Mutating a minibinder against a lipocalin-like domain

The binder covers a surface formed by several strands, their neighbouring loops and a helical stretch of a lipocalin-like domain-containing protein from the Bacteroidota/Chlorobiota group.

Target sequence: MKKLLLSLFVLILLATCSSPKTESIQENLAGLWSLKAMDIQDSIGVWHQWNGGMQGYLLYDGLGHGALHLLTKDYEDFDISFNNFDESAPLEALRHLNNSYVYIANYRVLTDEGIVEHERISHSNPGDWGKIVKRKFSFNGDTLILQPVEDENAALRLKWLKEK

Starting minibinder, 70 residues: MTPKEALEEMEKEKREMKRKIRKALKKDPDFQKMSEKKKEAYVDSLANAIGPNGGEAEFKALMDALGLNQ

Binder helices 3 and 4 lie over target Ile40 and Trp50, with helix 3 also following the target loop from Asp151 to Leu156. Helix 2 and its flanking loops meet target Ser43 and Ile44, while helix 1 rests against the target helix bearing Leu94 and Arg95. All structures here, and all verdicts on whether a mutation strengthens, weakens or maintains binding, come from computation rather than measurement. Each trial starts from the running best and is compared with it.

Trial 1. Ala49Leu, in binder helix 3, gives a far poorer predicted binder. Alanine sits against target Trp50 and Leu156, and leucine reaches Ile40 as well. However, binder Tyr42 loses its hydrogen bond to the target Ser43 backbone, and binder Asn48 its bond to target Asn153. The extra bulk probably disturbs the seating of the helix. The starting design remains the running best.

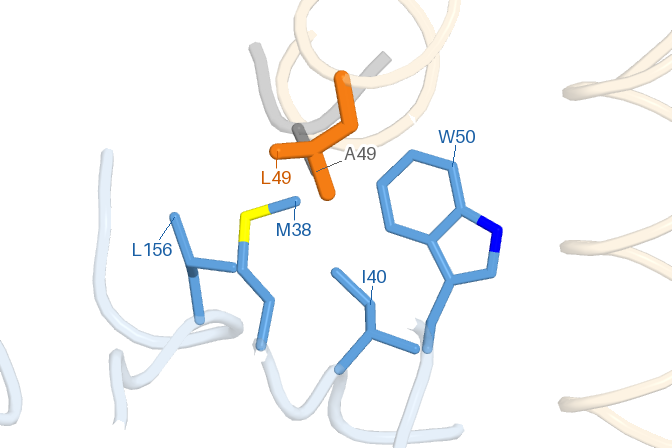
Ala49Leu beside target Ile40, Trp50 and Leu156, with the old side chain in gray, the new one in orange and target residues in blue. Each close-up shows one of several predicted models, with close polar atoms joined by dashes; some don't hold up in repeat predictions, and the text doesn't count them.

Trial 2. With Asp30Asn/Ala61Ser, predicted affinity rises. In helix 2, residue 30 sheds its charge but still touches target Ser43 and Ile44. In helix 4, alanine hardly reaches target Trp50, whereas serine hydrogen-bonds to it. That bond may outweigh those lost from binder Met1 to target Ala89 and binder Tyr42 to target Ser43, though neither mutation is tested alone. Both are carried forward.

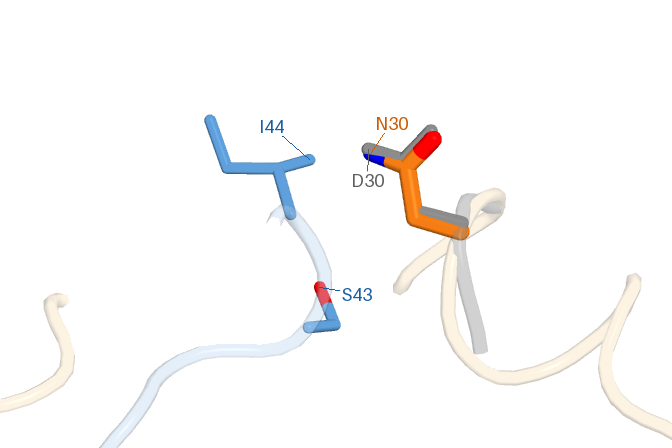
Asp30Asn next to target Ser43 and Ile44.

Trial 3. Ser45Tyr, in helix 3, is predicted to bind more tightly. Serine hydrogen-bonds to the target backbone from Glu152 to Ala155. Tyrosine gives up most of that network, lays its ring against target Ile40, Gln41 and Ala155, and bonds to the backbones of Gln41 and Ala155. Bridging strand and loop while burying nonpolar surface appears to be the better arrangement. Tyr45 joins the running best.

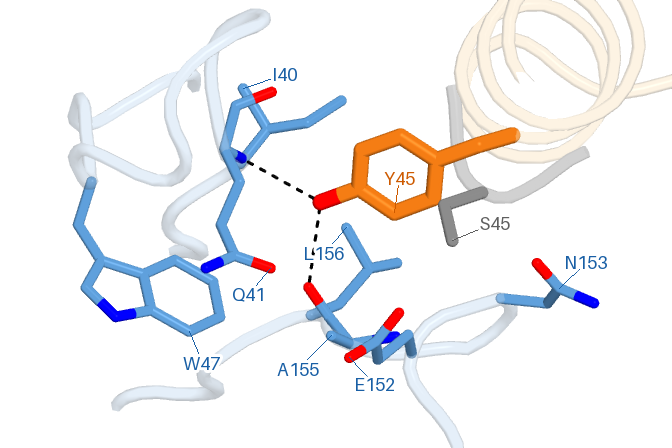
Ser45Tyr among target Ile40, Gln41, Glu152, Asn153 and Ala155.

Trial 4. Phe31Ile/Tyr42Trp makes predicted affinity fall sharply. Ile31 in helix 2 makes fuller contact with target Ser43 than phenylalanine does. Trp42 in helix 3 still covers target Asp42 and Ser43, but lacks tyrosine's hydrogen bonds to the Gln41 and Ser43 backbones, and binder Leu46 leaves target Ile40. An aromatic ring without the hydroxyl may be insufficient here, although Ile31 could share the blame. Neither mutation is kept.

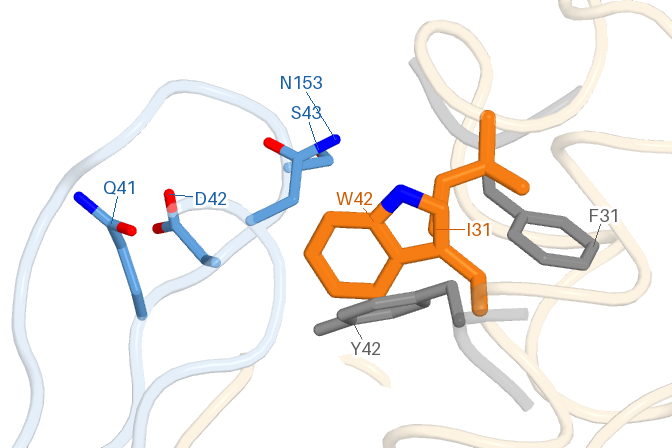
Tyr42Trp and Phe31Ile with target Gln41, Asp42, Ser43 and Asn153.

Trial 5. The Glu13Lys/Ser61Ala variant is expected to be a weaker binder. Glu13 in helix 1 forms a salt bridge with target Arg95, and lysine puts a positive charge beside that arginine instead. Binder Glu9 takes up a salt bridge to it, but the return to Ala61 also removes the hydrogen bond to target Trp50. Charge repulsion and the missing bond are both plausible costs, and the pair is dropped.

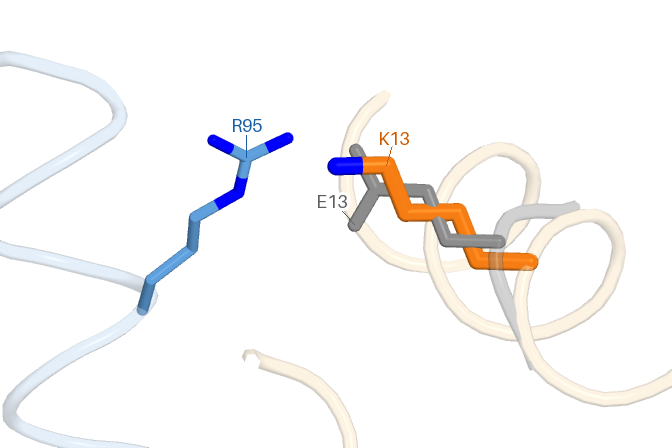
Glu13Lys beside target Arg95.

Trial 6. Tyr42Leu/Tyr45Ile is predicted to bind far more weakly. These aliphatic side chains cannot reproduce the tyrosines' hydrogen bonds to the target backbone. Leu42 only grazes target Ile40 and Ala155, Ile45 settles against target Asn153 and Leu156, and the whole binder shifts. This suggests that the tyrosines together hold helix 3 in place, and the running best keeps them.

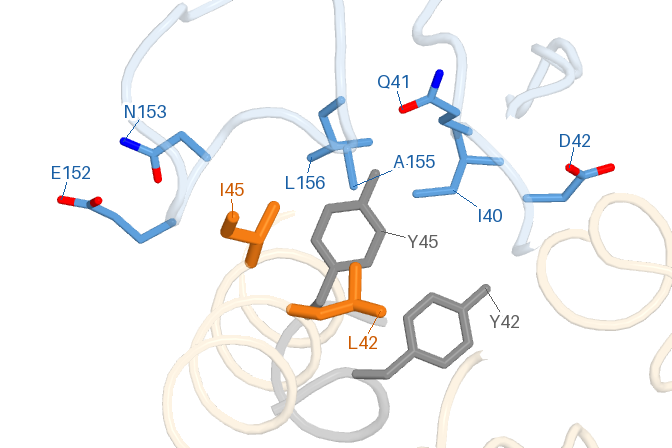
Tyr45Ile and Tyr42Leu near target Ile40, Gln41, Asn153, Ala155 and Leu156.

Trial 7. Lys14Ile/Asn53Asp leaves predicted affinity about the same. Position 14 in helix 1 has no persistent contact with the target in either form. In the loop after helix 3, Asp53 trades asparagine's hydrogen bond to target Thr72 for one to Asn99 and lies against Arg95. The exchange may be roughly even, and it is not carried forward.

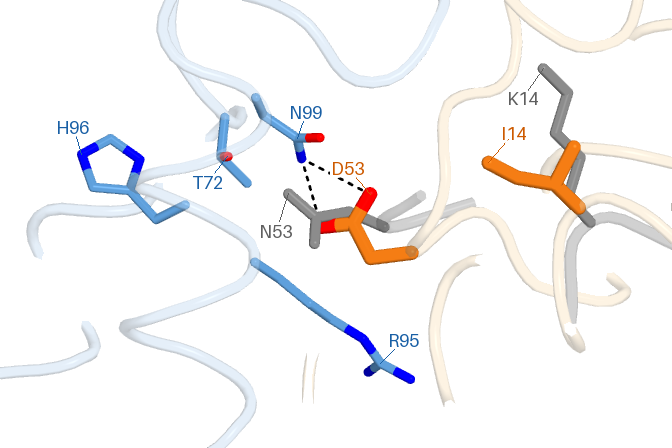
Asn53Asp and Lys14Ile, shown with target Thr72, Arg95, His96 and Asn99.

Trial 8. Ala65Thr, in helix 4, yields a comparable predicted binder. Alanine touches target Trp50 and hydrogen-bonds through its backbone to target His48. Threonine rests against both residues without that bond, so the site seems to have room for a small branched side chain but gains nothing overall. Ala65 stays.

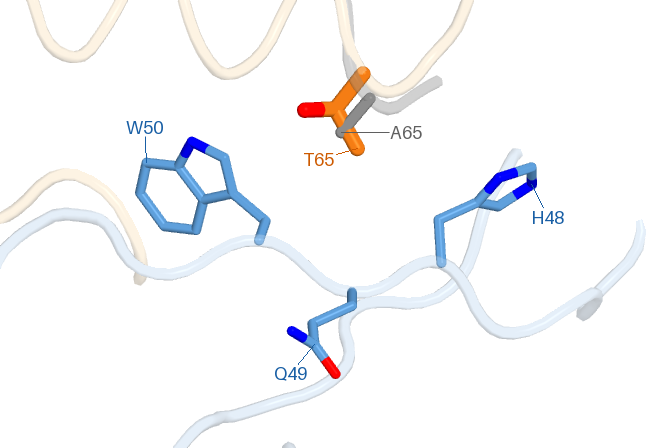
Ala65Thr alongside target His48, Gln49 and Trp50.

Trial 9. Leu66Tyr, near the end of helix 4, is expected to be a much weaker binder. Both side chains contact target Asp42 and His48, so the contacts do not explain the drop. The longer, rigid ring may simply fit this space less well. Leucine is retained.

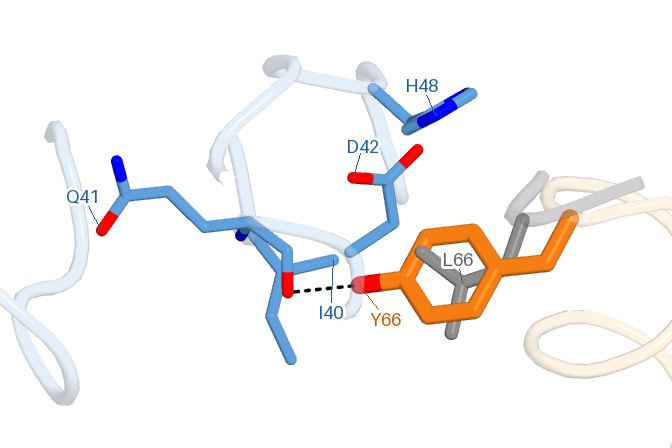
Leu66Tyr with target Ile40, Gln41, Asp42 and His48.

Trial 10. Pro3Ile/Pro52Thr is a better predicted binder. At the start of helix 1, Pro3 only brushes target Glu87 and Leu94, while isoleucine lies against both and makes a main-chain hydrogen bond with Glu87. In the loop after helix 3, Thr52 replaces proline's simple contact with target Asn99 by a bond from its own backbone, and also bonds to the target Arg95 backbone. Proline has no amide hydrogen to donate, so replacing it may help at either site. Both mutations enter the running best.

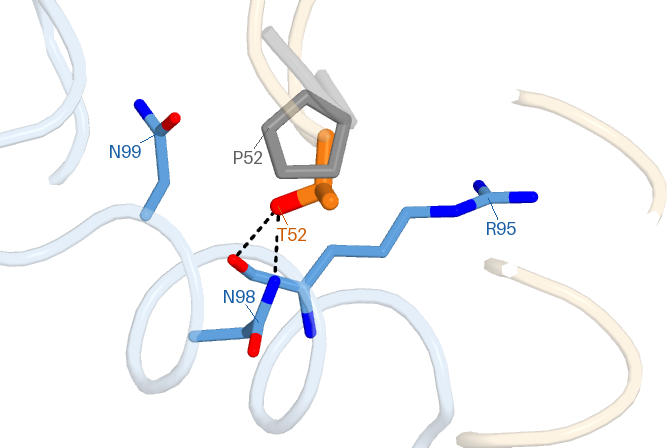
Pro52Thr near target Arg95, Asn98 and Asn99.

Trial 11. Under Tyr45Ser/Ala65Thr, predicted affinity falls. Ser45 bonds again to the target Glu152 and Asn153 backbones but cannot span the gap to Ile40 and Gln41. Thr65 keeps contact with target Trp50 and loses the bond to His48. Since Ala65Thr alone is neutral in trial 8, losing the tyrosine is the likelier cause. The running best is unchanged.

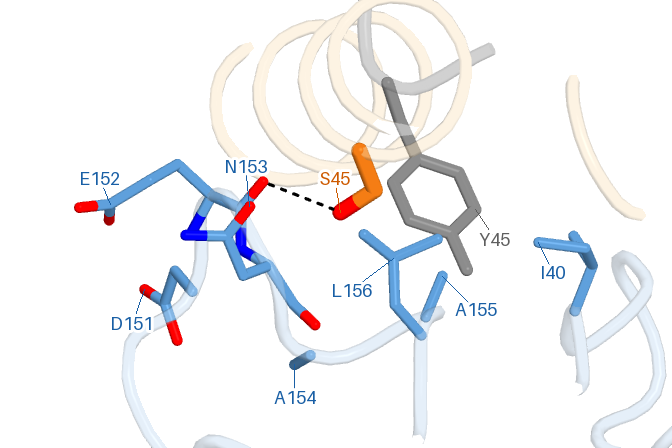
Tyr45Ser with target Ile40 and the loop from Asp151 to Leu156.

Trial 12. Glu13Asp/Asp28Leu produces a much poorer predicted binder. The shorter Asp13 preserves the salt bridge to target Arg95. Leu28, in the loop before helix 2, cannot make aspartate's hydrogen bond to target Ser43. That serine also loses its contact with binder Met34 and its backbone bond to binder Tyr42. Loosening around this target loop may explain the result, though a cost from Asp13 is not excluded. Both are discarded.

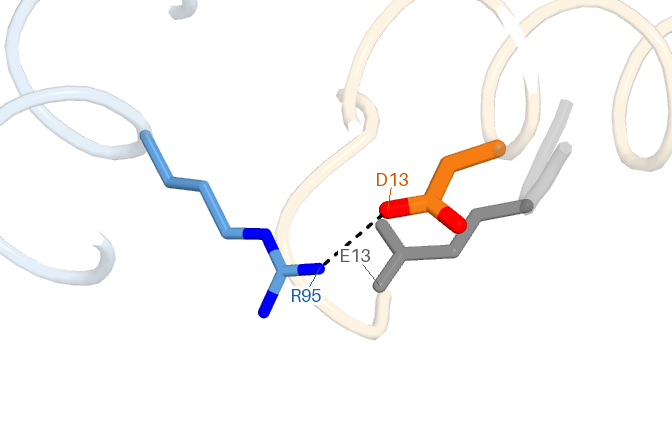
Glu13Asp next to target Arg95.

Trial 13. Glu13Gln/Ala49Val is predicted to bind more weakly. Gln13 reduces the salt bridge with target Arg95 to a hydrogen bond. Val49 adds contacts with target Ile40 and Leu156, but binder Tyr45 and Leu46 both lose touch with Ile40. As in trial 1, a larger residue at 49 seems to unsettle its neighbours, and the lost charge may add to the cost. Glu13 and Ala49 remain.

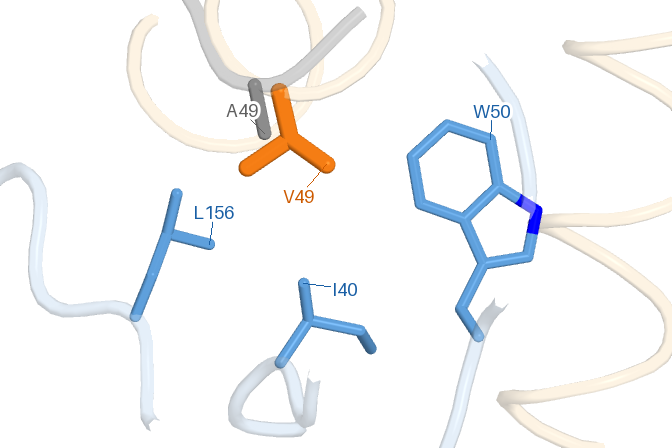
Ala49Val among target Ile40, Trp50 and Leu156.

Trial 14. With Tyr45Ser/Thr52Val, predicted affinity falls steeply. Ser45 touches target Ala155 and bonds to the Glu152 backbone, leaving the strand that tyrosine reaches. Valine resembles threonine in shape but has no hydroxyl, and it merely touches target Asn99, without the bonds to Arg95 and Asn99. The drop exceeds that in trial 11, which suggests that the polar contacts of Thr52 matter too. Neither mutation is adopted.

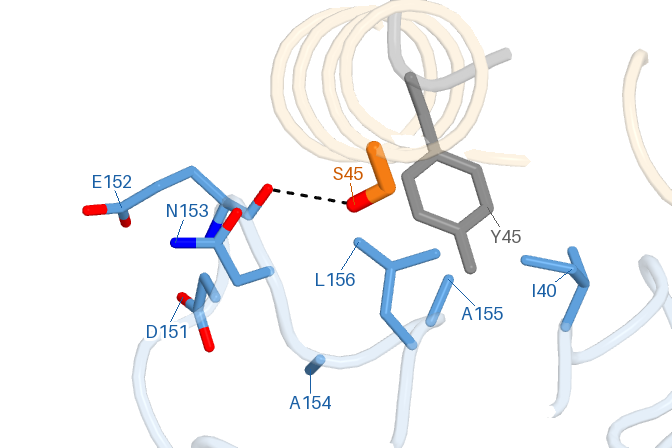
Tyr45Ser beside target Ile40, Glu152, Asn153 and Ala155.

Trial 15. Asn30Leu/Tyr45Phe is a poorer predicted binder. Residue 30 touches target Ile44 either way. Phe45 keeps the ring contacts with target Ile40, Ala154, Ala155 and Leu156, but the hydrogen bonds to the Gln41 and Ala155 backbones vanish, and binder Leu46 parts from target Ile40. This points to a role for the tyrosine hydroxyl, without ruling out an effect of Leu30. The running best stands.

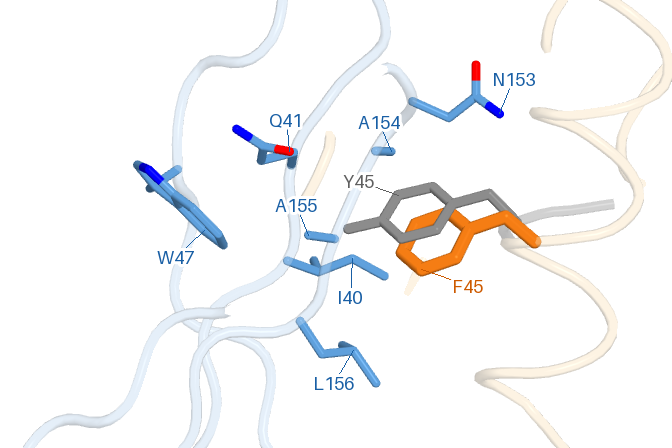
Tyr45Phe with target Ile40, Gln41, Ala154, Ala155 and Leu156.

Trial 16. Ala6Asp, in helix 1, is predicted to bind about as tightly as the running best. Aspartate keeps alanine's contact with target Leu94 and adds Leu91. Meanwhile, the main-chain bonds from binder Met1 to target Ala89 and binder Ile3 to target Glu87 disappear. Either these bonds contribute little or the new contacts offset them. Ala6 is kept.

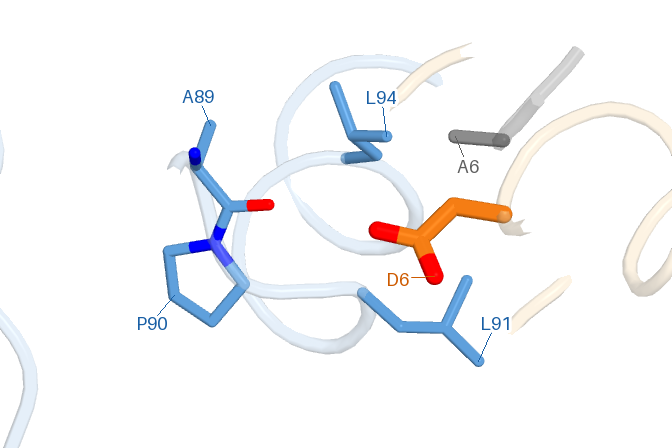
Ala6Asp near target Ala89, Pro90, Leu91 and Leu94.

Trial 17. Tyr42Gln/Leu62Ala lowers predicted affinity. Although polar, Gln42 does not recover tyrosine's backbone hydrogen bonds and only skims target Gln41, Asp42 and Ser43. In helix 4, Ala62 still touches target Trp50 but no longer reaches Ile40. Binder Thr52 also loses its bonds to target Arg95 and Asn99. Either smaller side chain could leave the interface underfilled, and the pair is set aside.

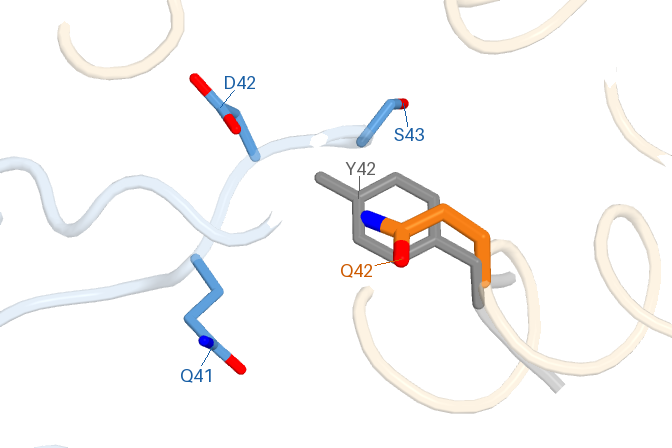
Tyr42Gln alongside target Gln41, Asp42 and Ser43.

Trial 18. The Asp28Asn/Thr52Ile design is expected to be a weaker binder. Asn28 preserves the hydrogen bond to target Ser43, though without a charge. Ile52 leans on target Arg95 and Asn99 but bonds to neither. As with valine in trial 14, nonpolar contact seems a poor substitute for threonine's hydrogen bonds, although neutralising residue 28 may also count. Asp28 and Thr52 stay.

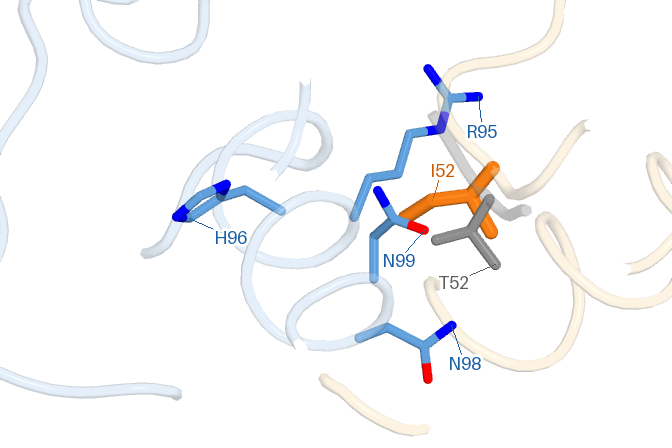
Thr52Ile beside target Arg95, His96, Asn98 and Asn99.

Trial 19. For Ala6Trp/Asn53His, predicted affinity falls. Trp6 spreads beyond target Leu94 to Leu91, Arg95 and Asn98, while His53 exchanges hydrogen bonds with target Thr72 and the Arg95 backbone for one with Asp74. Binder Met1, Ile3 and Thr52 all lose bonds to the target backbone. The bulky indole may prop this region apart, or histidine may suit the loop less well. Neither is carried forward.

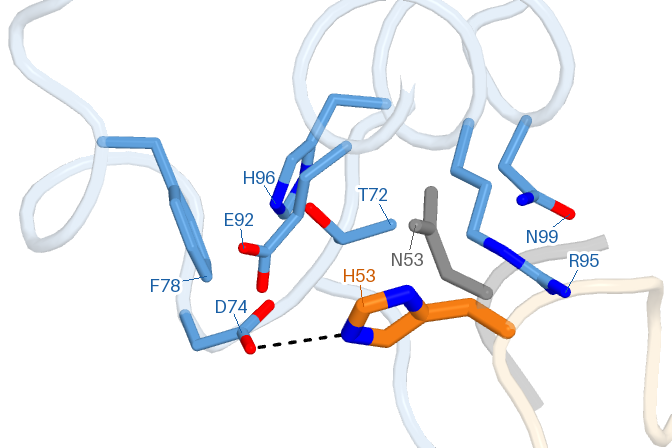
Asn53His among target Thr72, Asp74, Arg95 and Asn99.

The best design overall is the one from trial 10. It carries Pro3Ile/Asp30Asn/Ser45Tyr/Pro52Thr/Ala61Ser, has a confidently modelled interface, and is predicted to bind far more tightly than the starting design.

Final sequence: MTIKEALEEMEKEKREMKRKIRKALKKDPNFQKMSEKKKEAYVDYLANAIGTNGGEAEFKSLMDALGLNQ

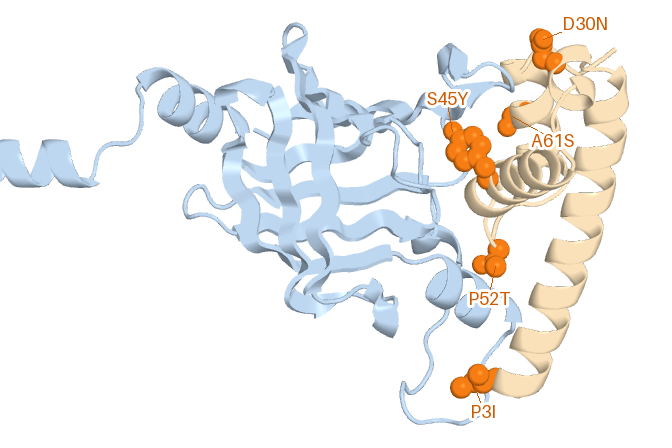
The final complex, with the target in pale blue, the binder in pale orange and the side chains that differ from the start as orange spheres.

Against this target, the predictions favor side chains that combine close packing with hydrogen bonds to exposed backbone. Binder positions 42 and 45 do best as tyrosines, the first gripping target Gln41 to Ser43 and the second joining the Ile40 strand to the Ala155 loop. Tyr45 is the only gain shown by a single mutation. Over target Ile40, His48 and Trp50, the favored binder surface has a small Ala49, leucines at 62 and 66, and a hydrogen-bonding Ser61. Paired mutations suggest, less firmly, an acid at 13 facing target Arg95, aspartate at 28 facing target Ser43, threonine at 52 beside target Arg95 and Asn99, and isoleucine at 3 against target Glu87 and Leu94.

The predictions tolerate Ala6Asp, Ala65Thr and Lys14Ile/Asn53Asp without rewarding them. They disfavor extra bulk at binder positions 49 and 66, and designs that replace either tyrosine, remove the negative charge at 13, or put a nonpolar residue at 28 or 52. A larger side chain that touches more of the target can still lower predicted affinity when its neighbours lose their own contacts.